Engineer: The target is a winged helix-turn-helix domain-containing protein from Cellvibrionales: MKKATPKSSQLHTTNSTASSDQRQRLLIALRRVGNEGLTTIQIREQLDIMMPAARVHELRWNYGYNIQAIPAHDRNAQGNRHTCKRYVLFSGQWDKVRRAA

The starting antibody Fv, with heavy (HC) and light (LC) chains each numbered sequentially, is: VH: EVQLVQSGAEVKKPGESLKISCKGSGYTFNVLSVGWVRQMPGKGLEWMGIIFFKNSVKRYSPSFQGQVTISADKSITTAYLQWSSLKASDTAMYYCARNGGKNKPGALDLWGQGTLVTVSS VL: DIVMTQTPLSSPVTLGQPASISCRSSQSLDDEDGETFISWLQQRPGQPPRLLIYEVSKRASGVPDRFSGSGAGTDFTLKISRVEAEDVGVYYCMQIDDEYITFGGGTKVEIK

Structure prediction before any mutation:
Amino acid sequence: MKKATPKSSQLHTTNSTASSDQRQRLLIALRRVGNEGLTTIQIREQLDIMMPAARVHELRWNYGYNIQAIPAHDRNAQGNRHTCKRYVLFSGQWDKVRRAA
Amino acid sequence: EVQLVQSGAEVKKPGESLKISCKGSGYTFNVLSVGWVRQMPGKGLEWMGIIFFKNSVKRYSPSFQGQVTISADKSITTAYLQWSSLKASDTAMYYCARNGGKNKPGALDLWGQGTLVTVSS
Amino acid sequence: DIVMTQTPLSSPVTLGQPASISCRSSQSLDDEDGETFISWLQQRPGQPPRLLIYEVSKRASGVPDRFSGSGAGTDFTLKISRVEAEDVGVYYCMQIDDEYITFGGGTKVEIK
Repeated sequence: MKKATPKSSQLHTTNSTASSDQRQRLLIALRRVGNEGLTTIQIREQLDIMMPAARVHELRWNYGYNIQAIPAHDRNAQGNRHTCKRYVLFSGQWDKVRRAA
Repeated sequence: EVQLVQSGAEVKKPGESLKISCKGSGYTFNVLSVGWVRQMPGKGLEWMGIIFFKNSVKRYSPSFQGQVTISADKSITTAYLQWSSLKASDTAMYYCARNGGKNKPGALDLWGQGTLVTVSS
Repeated sequence: DIVMTQTPLSSPVTLGQPASISCRSSQSLDDEDGETFISWLQQRPGQPPRLLIYEVSKRASGVPDRFSGSGAGTDFTLKISRVEAEDVGVYYCMQIDDEYITFGGGTKVEIK
């Protein structure tokens, strides 16, 4: 991880919240990975988002993003397997056909 | 603070078209989307669909897809529900509701007063 | 797809006594974060619906603390600890999944 200079002077002028920052990180990452998507575990561990389903719910219902979920399994950093979801962002209008992909 | 104000009651005949409206007034910054809910006389609530103002994305309940058109004009924070050809079975109260505030995504936390639509011969 | 079944259909109660309304879903509503997106609405006679409870147990602004929600999985409950005259109306549970909102059939609370 690259060490970054703190932006303490800019924090006083920014009205962002932790949830708003998390939604932005999630969207950027989902766009980057495309149809591969991200699992719940990847979102928690790679994006530092403790509540992935809550952020997805907000993106769907406040902002209209077409994020679909597929049942999945993944291992956390300790190697433990968890039943979870794989989230995929699709462009455009919501469509049942995209869920099958 | 913020209100959703719906257009007035309508009395129509089968086959006629209709477009009803739901306008946000007051502090509308947090009205990001509007959903439509039908309540037939003496019956419960049925979710019809939603439109998001920022991107004009729509989502319909399967029961209502192809039956109505949801649209919006974000410059005046107004959503619309439209029929091209009304049926007597469209007689109902129609509510609009804000689909989520900042902290309540998907919860219908602000409701319009309702628009009664009566379709009879 | 998700069916919400409410019981009872009608709940006549004596003023000041408790009321309890059950809502059951056809499949679990819990997500992997442990969050559940179920709400309760109140519709007084002649009025639009009003949000009472969201996310199982969180009261909406202005809702008295005599209203409480609980549950998990498929079973959810709205309780009114001491029914008042203004609580007469129809109560609906409401689930919010990734595609649709679905309502229960409603429970009428009335004073006997």

Analyst: Every structure and effect on binding here is a computational judgment from a modelled interface, not a measurement.

Engineer: HC Leu32 touches target Asn62 and Tyr63, HC Asn99 target Trp61, and LC Phe37 target His57. Is binding preserved with HC Leu32Lys, HC Asn99Val and LC Phe37Tyr?

Analyst: Preserved and improved, the predictions say, making this the running best. HC Lys32 keeps only target Tyr63, while the other two keep their partners. Greasy valine may suit the tryptophan, though no edit is isolated.

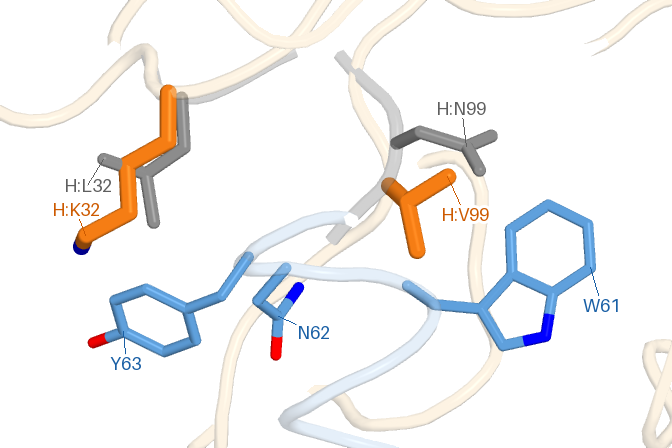
HC Leu32Lys and Asn99Val near target Trp61, Asn62 and Tyr63, with old side chains gray, new ones orange and target residues blue. Each close-up shows one of several predicted models, with close polar atoms joined by dashes; some don't hold up in repeat predictions, and the text doesn't count them.

Engineer: LC Asp31 meets target Ala53, and LC Ile96 target His57 and Trp61. Good or bad for binding: LC Asp31Asn with Ile96Met?

Analyst: Good, as predicted; both join the running best. Their partners are unchanged, so contacts don't explain the gain.

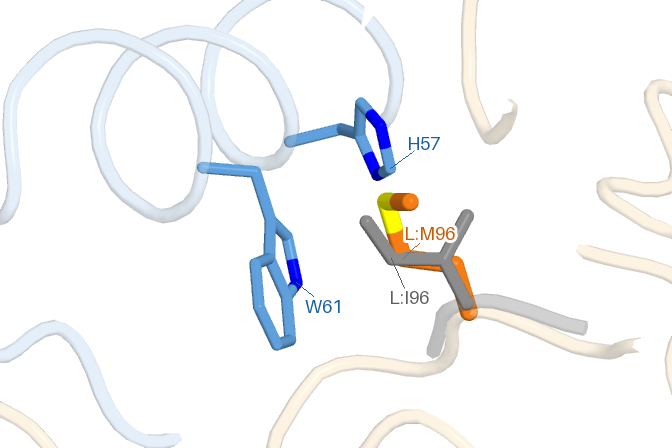
LC Ile96Met beside target His57 and Trp61.

Engineer: LC Asp33 salt-bridges target Arg44 and hydrogen-bonds the target's Ala53 and Ala54 backbone. LC Asn31 touches target Ala53, and LC Ile101 target Trp61. Which way does affinity move with LC Asn31Gln, Asp33Ala and Ile101Tyr?

Analyst: Sharply downward in the model, with no reliable pose. Alanine cannot make aspartate's side-chain bonds, which may contribute.

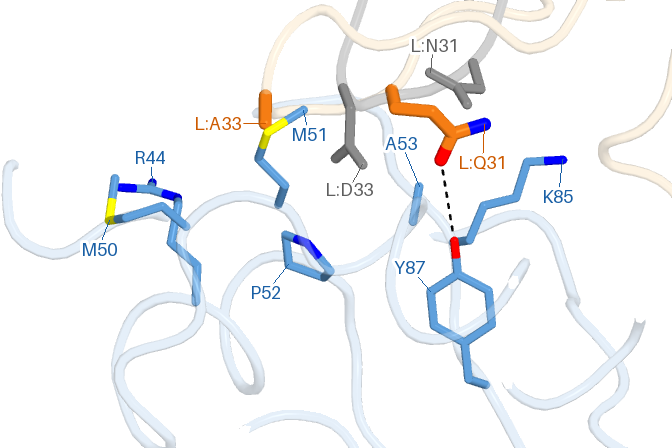
LC Asp33Ala and Asn31Gln near target Arg44 and Ala53.

Engineer: HC Ser33 grazes target Trp61, and HC Phe52 lies against target Trp61 through Gly64. Should HC Ser33Gly with Phe52Arg be avoided?

Analyst: Yes, predicted binding drops steeply, and placement is uncertain. Arginine may substitute poorly for the ring.

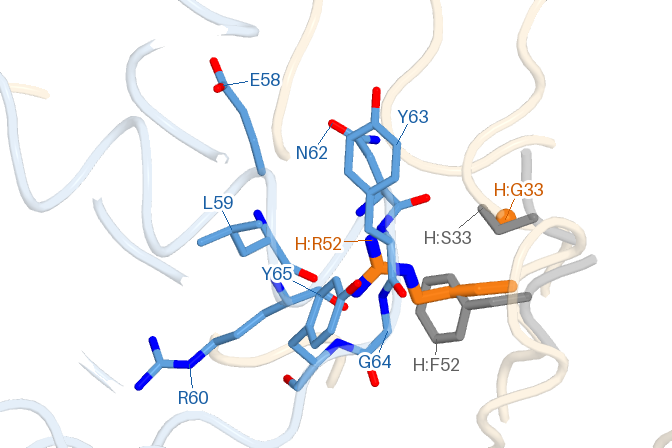
HC Phe52Arg and Ser33Gly, overlaid on the earlier pose, near target Asn62 and Tyr63.

Engineer: LC Met96 touches target His57 and Trp61, LC Asp97's backbone bonds that tryptophan, and LC Glu99 grazes it and target Trp94. Does binding survive LC Met96Trp, Asp97Trp and Glu99Val?

Analyst: It's predicted to weaken. LC Trp96 keeps both partners and LC Val99 meets target Arg60 and Trp94, but LC Trp97 loses the backbone bond. Two bulky rings may shift the loop.

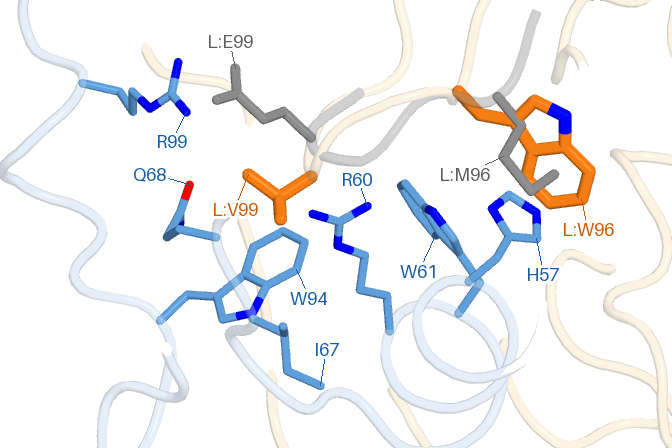
LC Glu99Val and Met96Trp near target His57, Trp61 and Trp94.

Engineer: HC Ser33 and Phe52 adjoin target Trp61, and LC Tyr37 target His57. Good or bad: HC Ser33Val, HC Phe52Trp and LC Tyr37Leu?

Analyst: Very bad for predicted binding, and no dependable pose emerges. Side-chain shape may matter here beyond hydrophobicity.

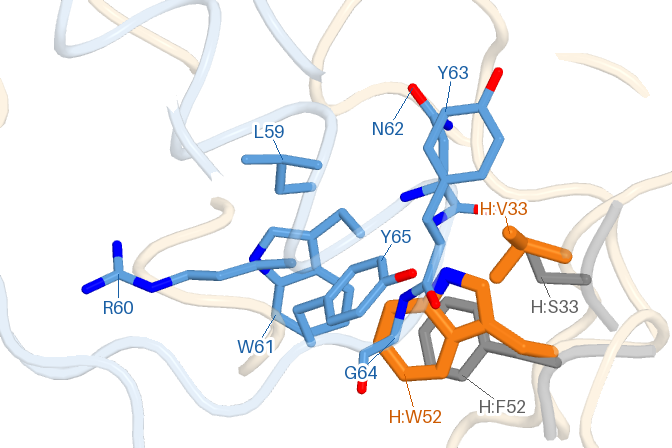
HC Phe52Trp and Ser33Val, overlaid on the earlier pose, near target Trp61 and Tyr63.

Engineer: HC Val57 skims target Gly64 and Gln93, HC Lys102 skims target Ser19 and Glu58, and LC Asp33 bonds target Arg44, Ala53 and Ala54. Where does affinity go with HC Val57Glu, HC Lys102Glu and LC Asp33Asn?

Analyst: Downward, as computed. HC Glu102 pairs with target Arg23 but approaches the target's like-charged Glu58. LC Asn33 loses the salt bridge and backbone bonds, suggesting that charge helps there.

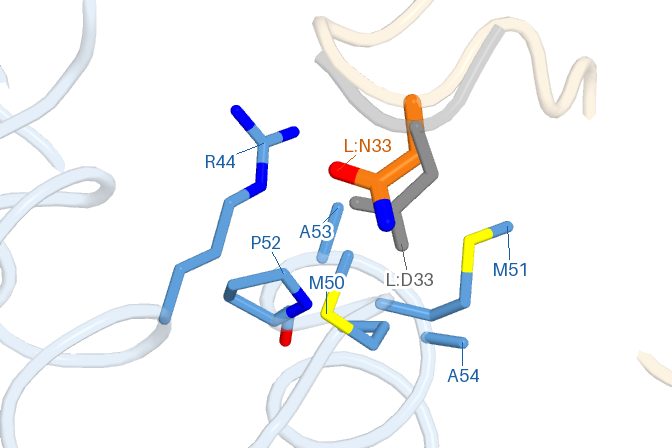
LC Asp33Asn near target Arg44, Ala53 and Ala54.

Engineer: HC Asn55 bonds target Tyr63's backbone, and LC Glu99 brushes target Trp61 and Trp94. Should HC Asn55Thr with LC Glu99Thr be avoided?

Analyst: Not necessarily; it's predicted to be neutral, so the running best stands. HC Thr55 loses that bond, while LC Thr99 meets target Arg60. Gains and losses may cancel.

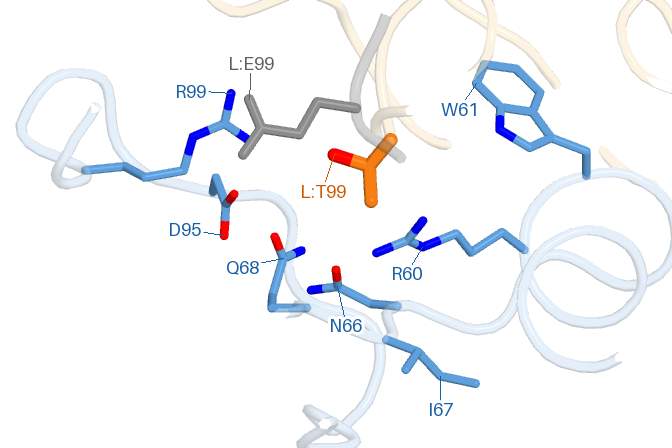
LC Glu99Thr near target Arg60 and Trp61.

Engineer: HC Asn55 bonds the target backbone at Tyr63, and LC Asp33 does so at Ala53 and Ala54. Is binding preserved with HC Asn55Tyr and LC Asp33Ile?

Analyst: No, modelled binding is greatly reduced, without a trustworthy pose. Isoleucine's side chain cannot hydrogen-bond, a plausible contributor.

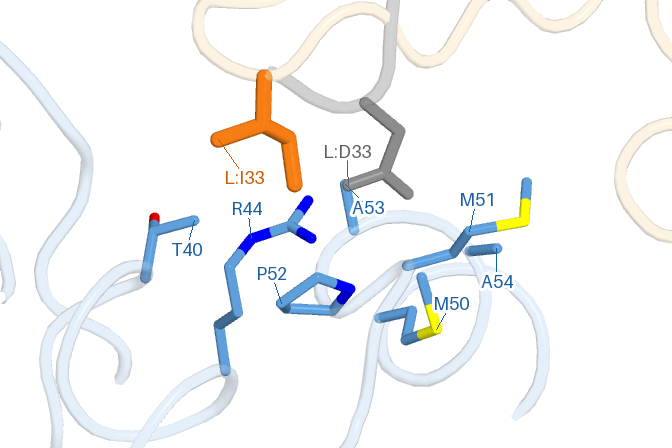
LC Asp33Ile near target Arg44, Ala53 and Ala54.

Engineer: LC Asn31 touches target Ala53, and LC Asp98 salt-bridges target Arg60. Good or bad: LC Asn31Tyr with Asp98Phe?

Analyst: Bad for expected binding. Both rings leave those partners for the area around target Lys85, perhaps pulling their loops out of position.

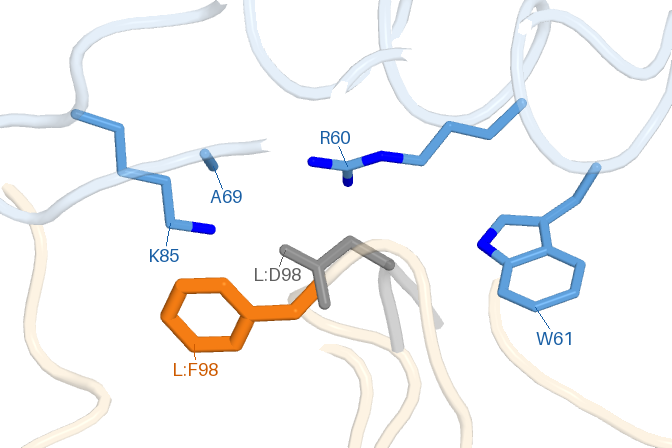
LC Asp98Phe near target Arg60, Ala69 and Lys85.

Engineer: HC Val57 skims target Gly64, while HC Arg59 bonds target Arg60's backbone and rests against target Trp94. Which direction does affinity take with HC Val57Glu and Arg59Lys?

Analyst: Far downward in the prediction, with no settled pose. Lysine may lack arginine's reach, but HC Val57Glu also appears in an earlier losing design.

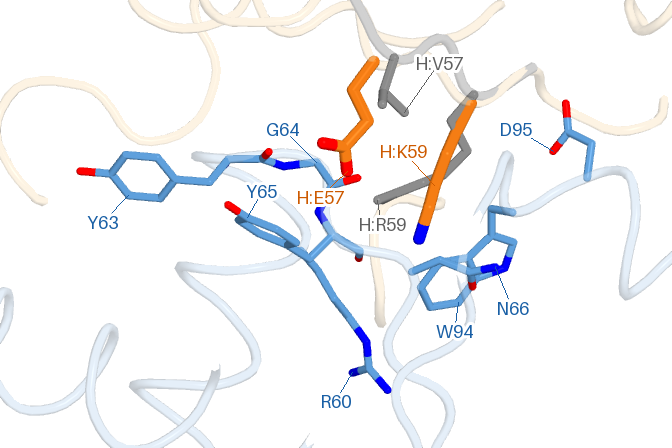
HC Arg59Lys and Val57Glu, overlaid on the earlier pose, near target Arg60, Gly64 and Trp94.

Engineer: HC Val57 brushes target Gly64, HC Gly101 brushes target Asn62, and LC Asp98 pairs with target Arg60. Should HC Val57Thr, HC Gly101Asp and LC Asp98Thr be avoided?

Analyst: Not necessarily; computed binding is about level, and the running best stays. Both HC positions remain peripheral. LC Thr98's backbone bonds target Trp61, and the salt bridge seems dispensable.

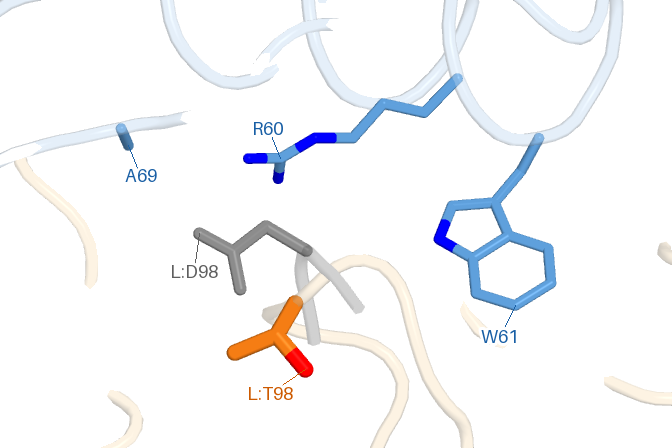
LC Asp98Thr near target Arg60 and Trp61.

Engineer: HC Lys32 touches target Tyr63, LC Asp33 bonds target Arg44, Ala53 and Ala54, and LC Glu35 touches target Met51. Is binding preserved with HC Lys32Pro, LC Asp33Glu and LC Glu35Ile?

Analyst: No, it's predicted to fall. LC Glu33 keeps the backbone bonds without the salt bridge, LC Ile35 keeps its partner, and HC Pro32 merely grazes target Asn62. Proline or the longer acid may distort a loop.

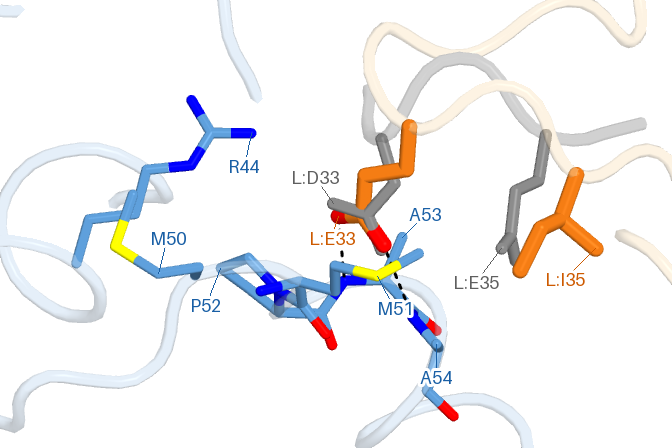
LC Asp33Glu and Glu35Ile near target Arg44, Met51 and Ala53.

Engineer: HC Arg59 bonds target Arg60's backbone, and LC Glu32 bonds target Thr40, Arg44 and Tyr87. Good or bad: HC Arg59Phe with LC Glu32Lys?

Analyst: Very bad for modelled binding. HC Phe59 lies against target Arg60 and Trp94 without hydrogen-bonding, and LC Lys32 finds no stable partner. Either loss could be responsible.

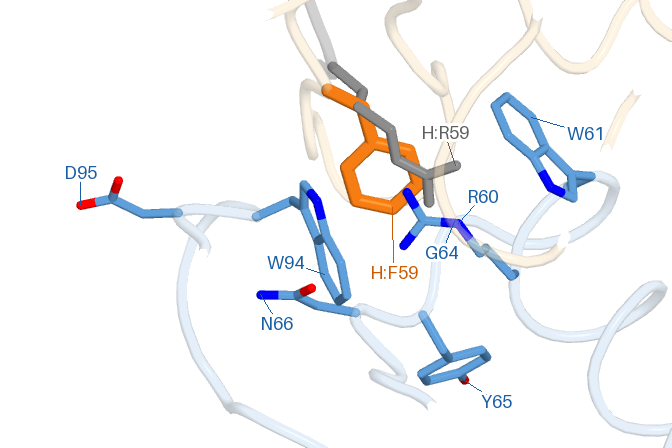
HC Arg59Phe near target Arg60, Asn66 and Trp94.

Engineer: LC Glu35 rests on target Met51, and LC Glu99 grazes target Trp61 and Trp94. Which way does affinity move with LC Glu35Thr and Glu99Ser?

Analyst: Upward in the prediction, giving a new running best. LC Ser99 settles against target Trp94, while LC Thr35 only skims the target. Smaller, uncharged residues may fit better. LC Asp33 loses its salt bridge, so that appears nonessential too.

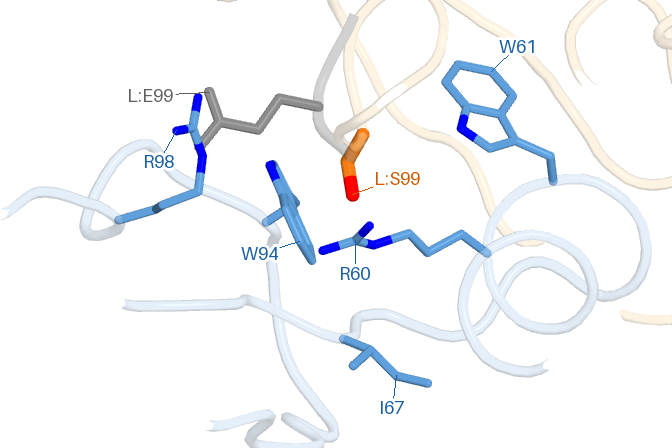
LC Glu99Ser near target Trp61 and Trp94.

Engineer: HC Phe52, HC Val99 and LC Met96 all touch target Trp61. Should HC Phe52Ile, HC Val99His and LC Met96Arg be avoided?

Analyst: Yes, expected binding drops sharply. HC Ile52 loses the tryptophan, while the other two keep it and LC Arg96 adds a bond to target His57. The tryptophan probably prefers nonpolar neighbors.

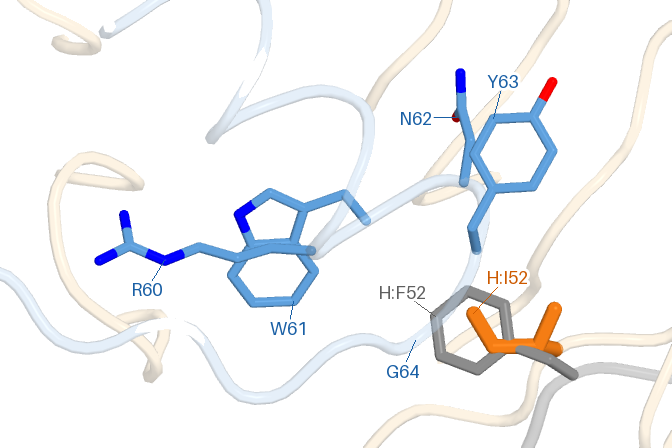
HC Phe52Ile near target Trp61, Asn62 and Tyr63.

Engineer: Which design is best overall?

Analyst: The one carrying HC Leu32Lys and Asn99Val with LC Asp31Asn, Glu35Thr, Phe37Tyr, Ile96Met and Glu99Ser. It has a confidently modelled interface and far better predicted binding than the start: VH: EVQLVQSGAEVKKPGESLKISCKGSGYTFNVKSVGWVRQMPGKGLEWMGIIFFKNSVKRYSPSFQGQVTISADKSITTAYLQWSSLKASDTAMYYCARVGGKNKPGALDLWGQGTLVTVSS VL: DIVMTQTPLSSPVTLGQPASISCRSSQSLDNEDGTTYISWLQQRPGQPPRLLIYEVSKRASGVPDRFSGSGAGTDFTLKISRVEAEDVGVYYCMQMDDSYITFGGGTKVEIK

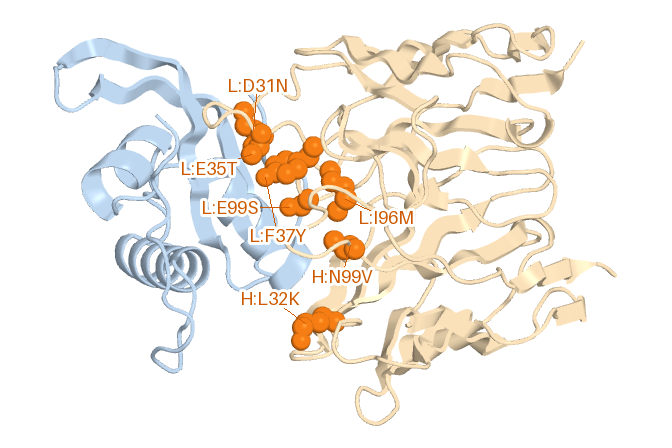
The final complex, target pale blue and binder pale orange, with changed side chains as orange spheres.

Engineer: What does this target want from a binder?

Analyst: The predictions favor a nonpolar pocket around target Trp61, built from HC Trp47, Ile50, Phe52 and Val99 with LC Met96 and Ile101, plus LC Tyr37's ring against target His57. They also favor hydrogen bonds to the target's backbone, from the short acid LC Asp33 and the long HC Arg59. Small, uncharged residues suit LC 35 and 99, while individual salt bridges seem expendable.

They disfavor designs that replace HC Phe52, HC Arg59 or LC Asp33, reverse LC Glu32's charge, bring charge into the pocket, or add bulky rings at LC 31 and 96 through 98. Since the edits always come in groups, each position's preference remains an inference.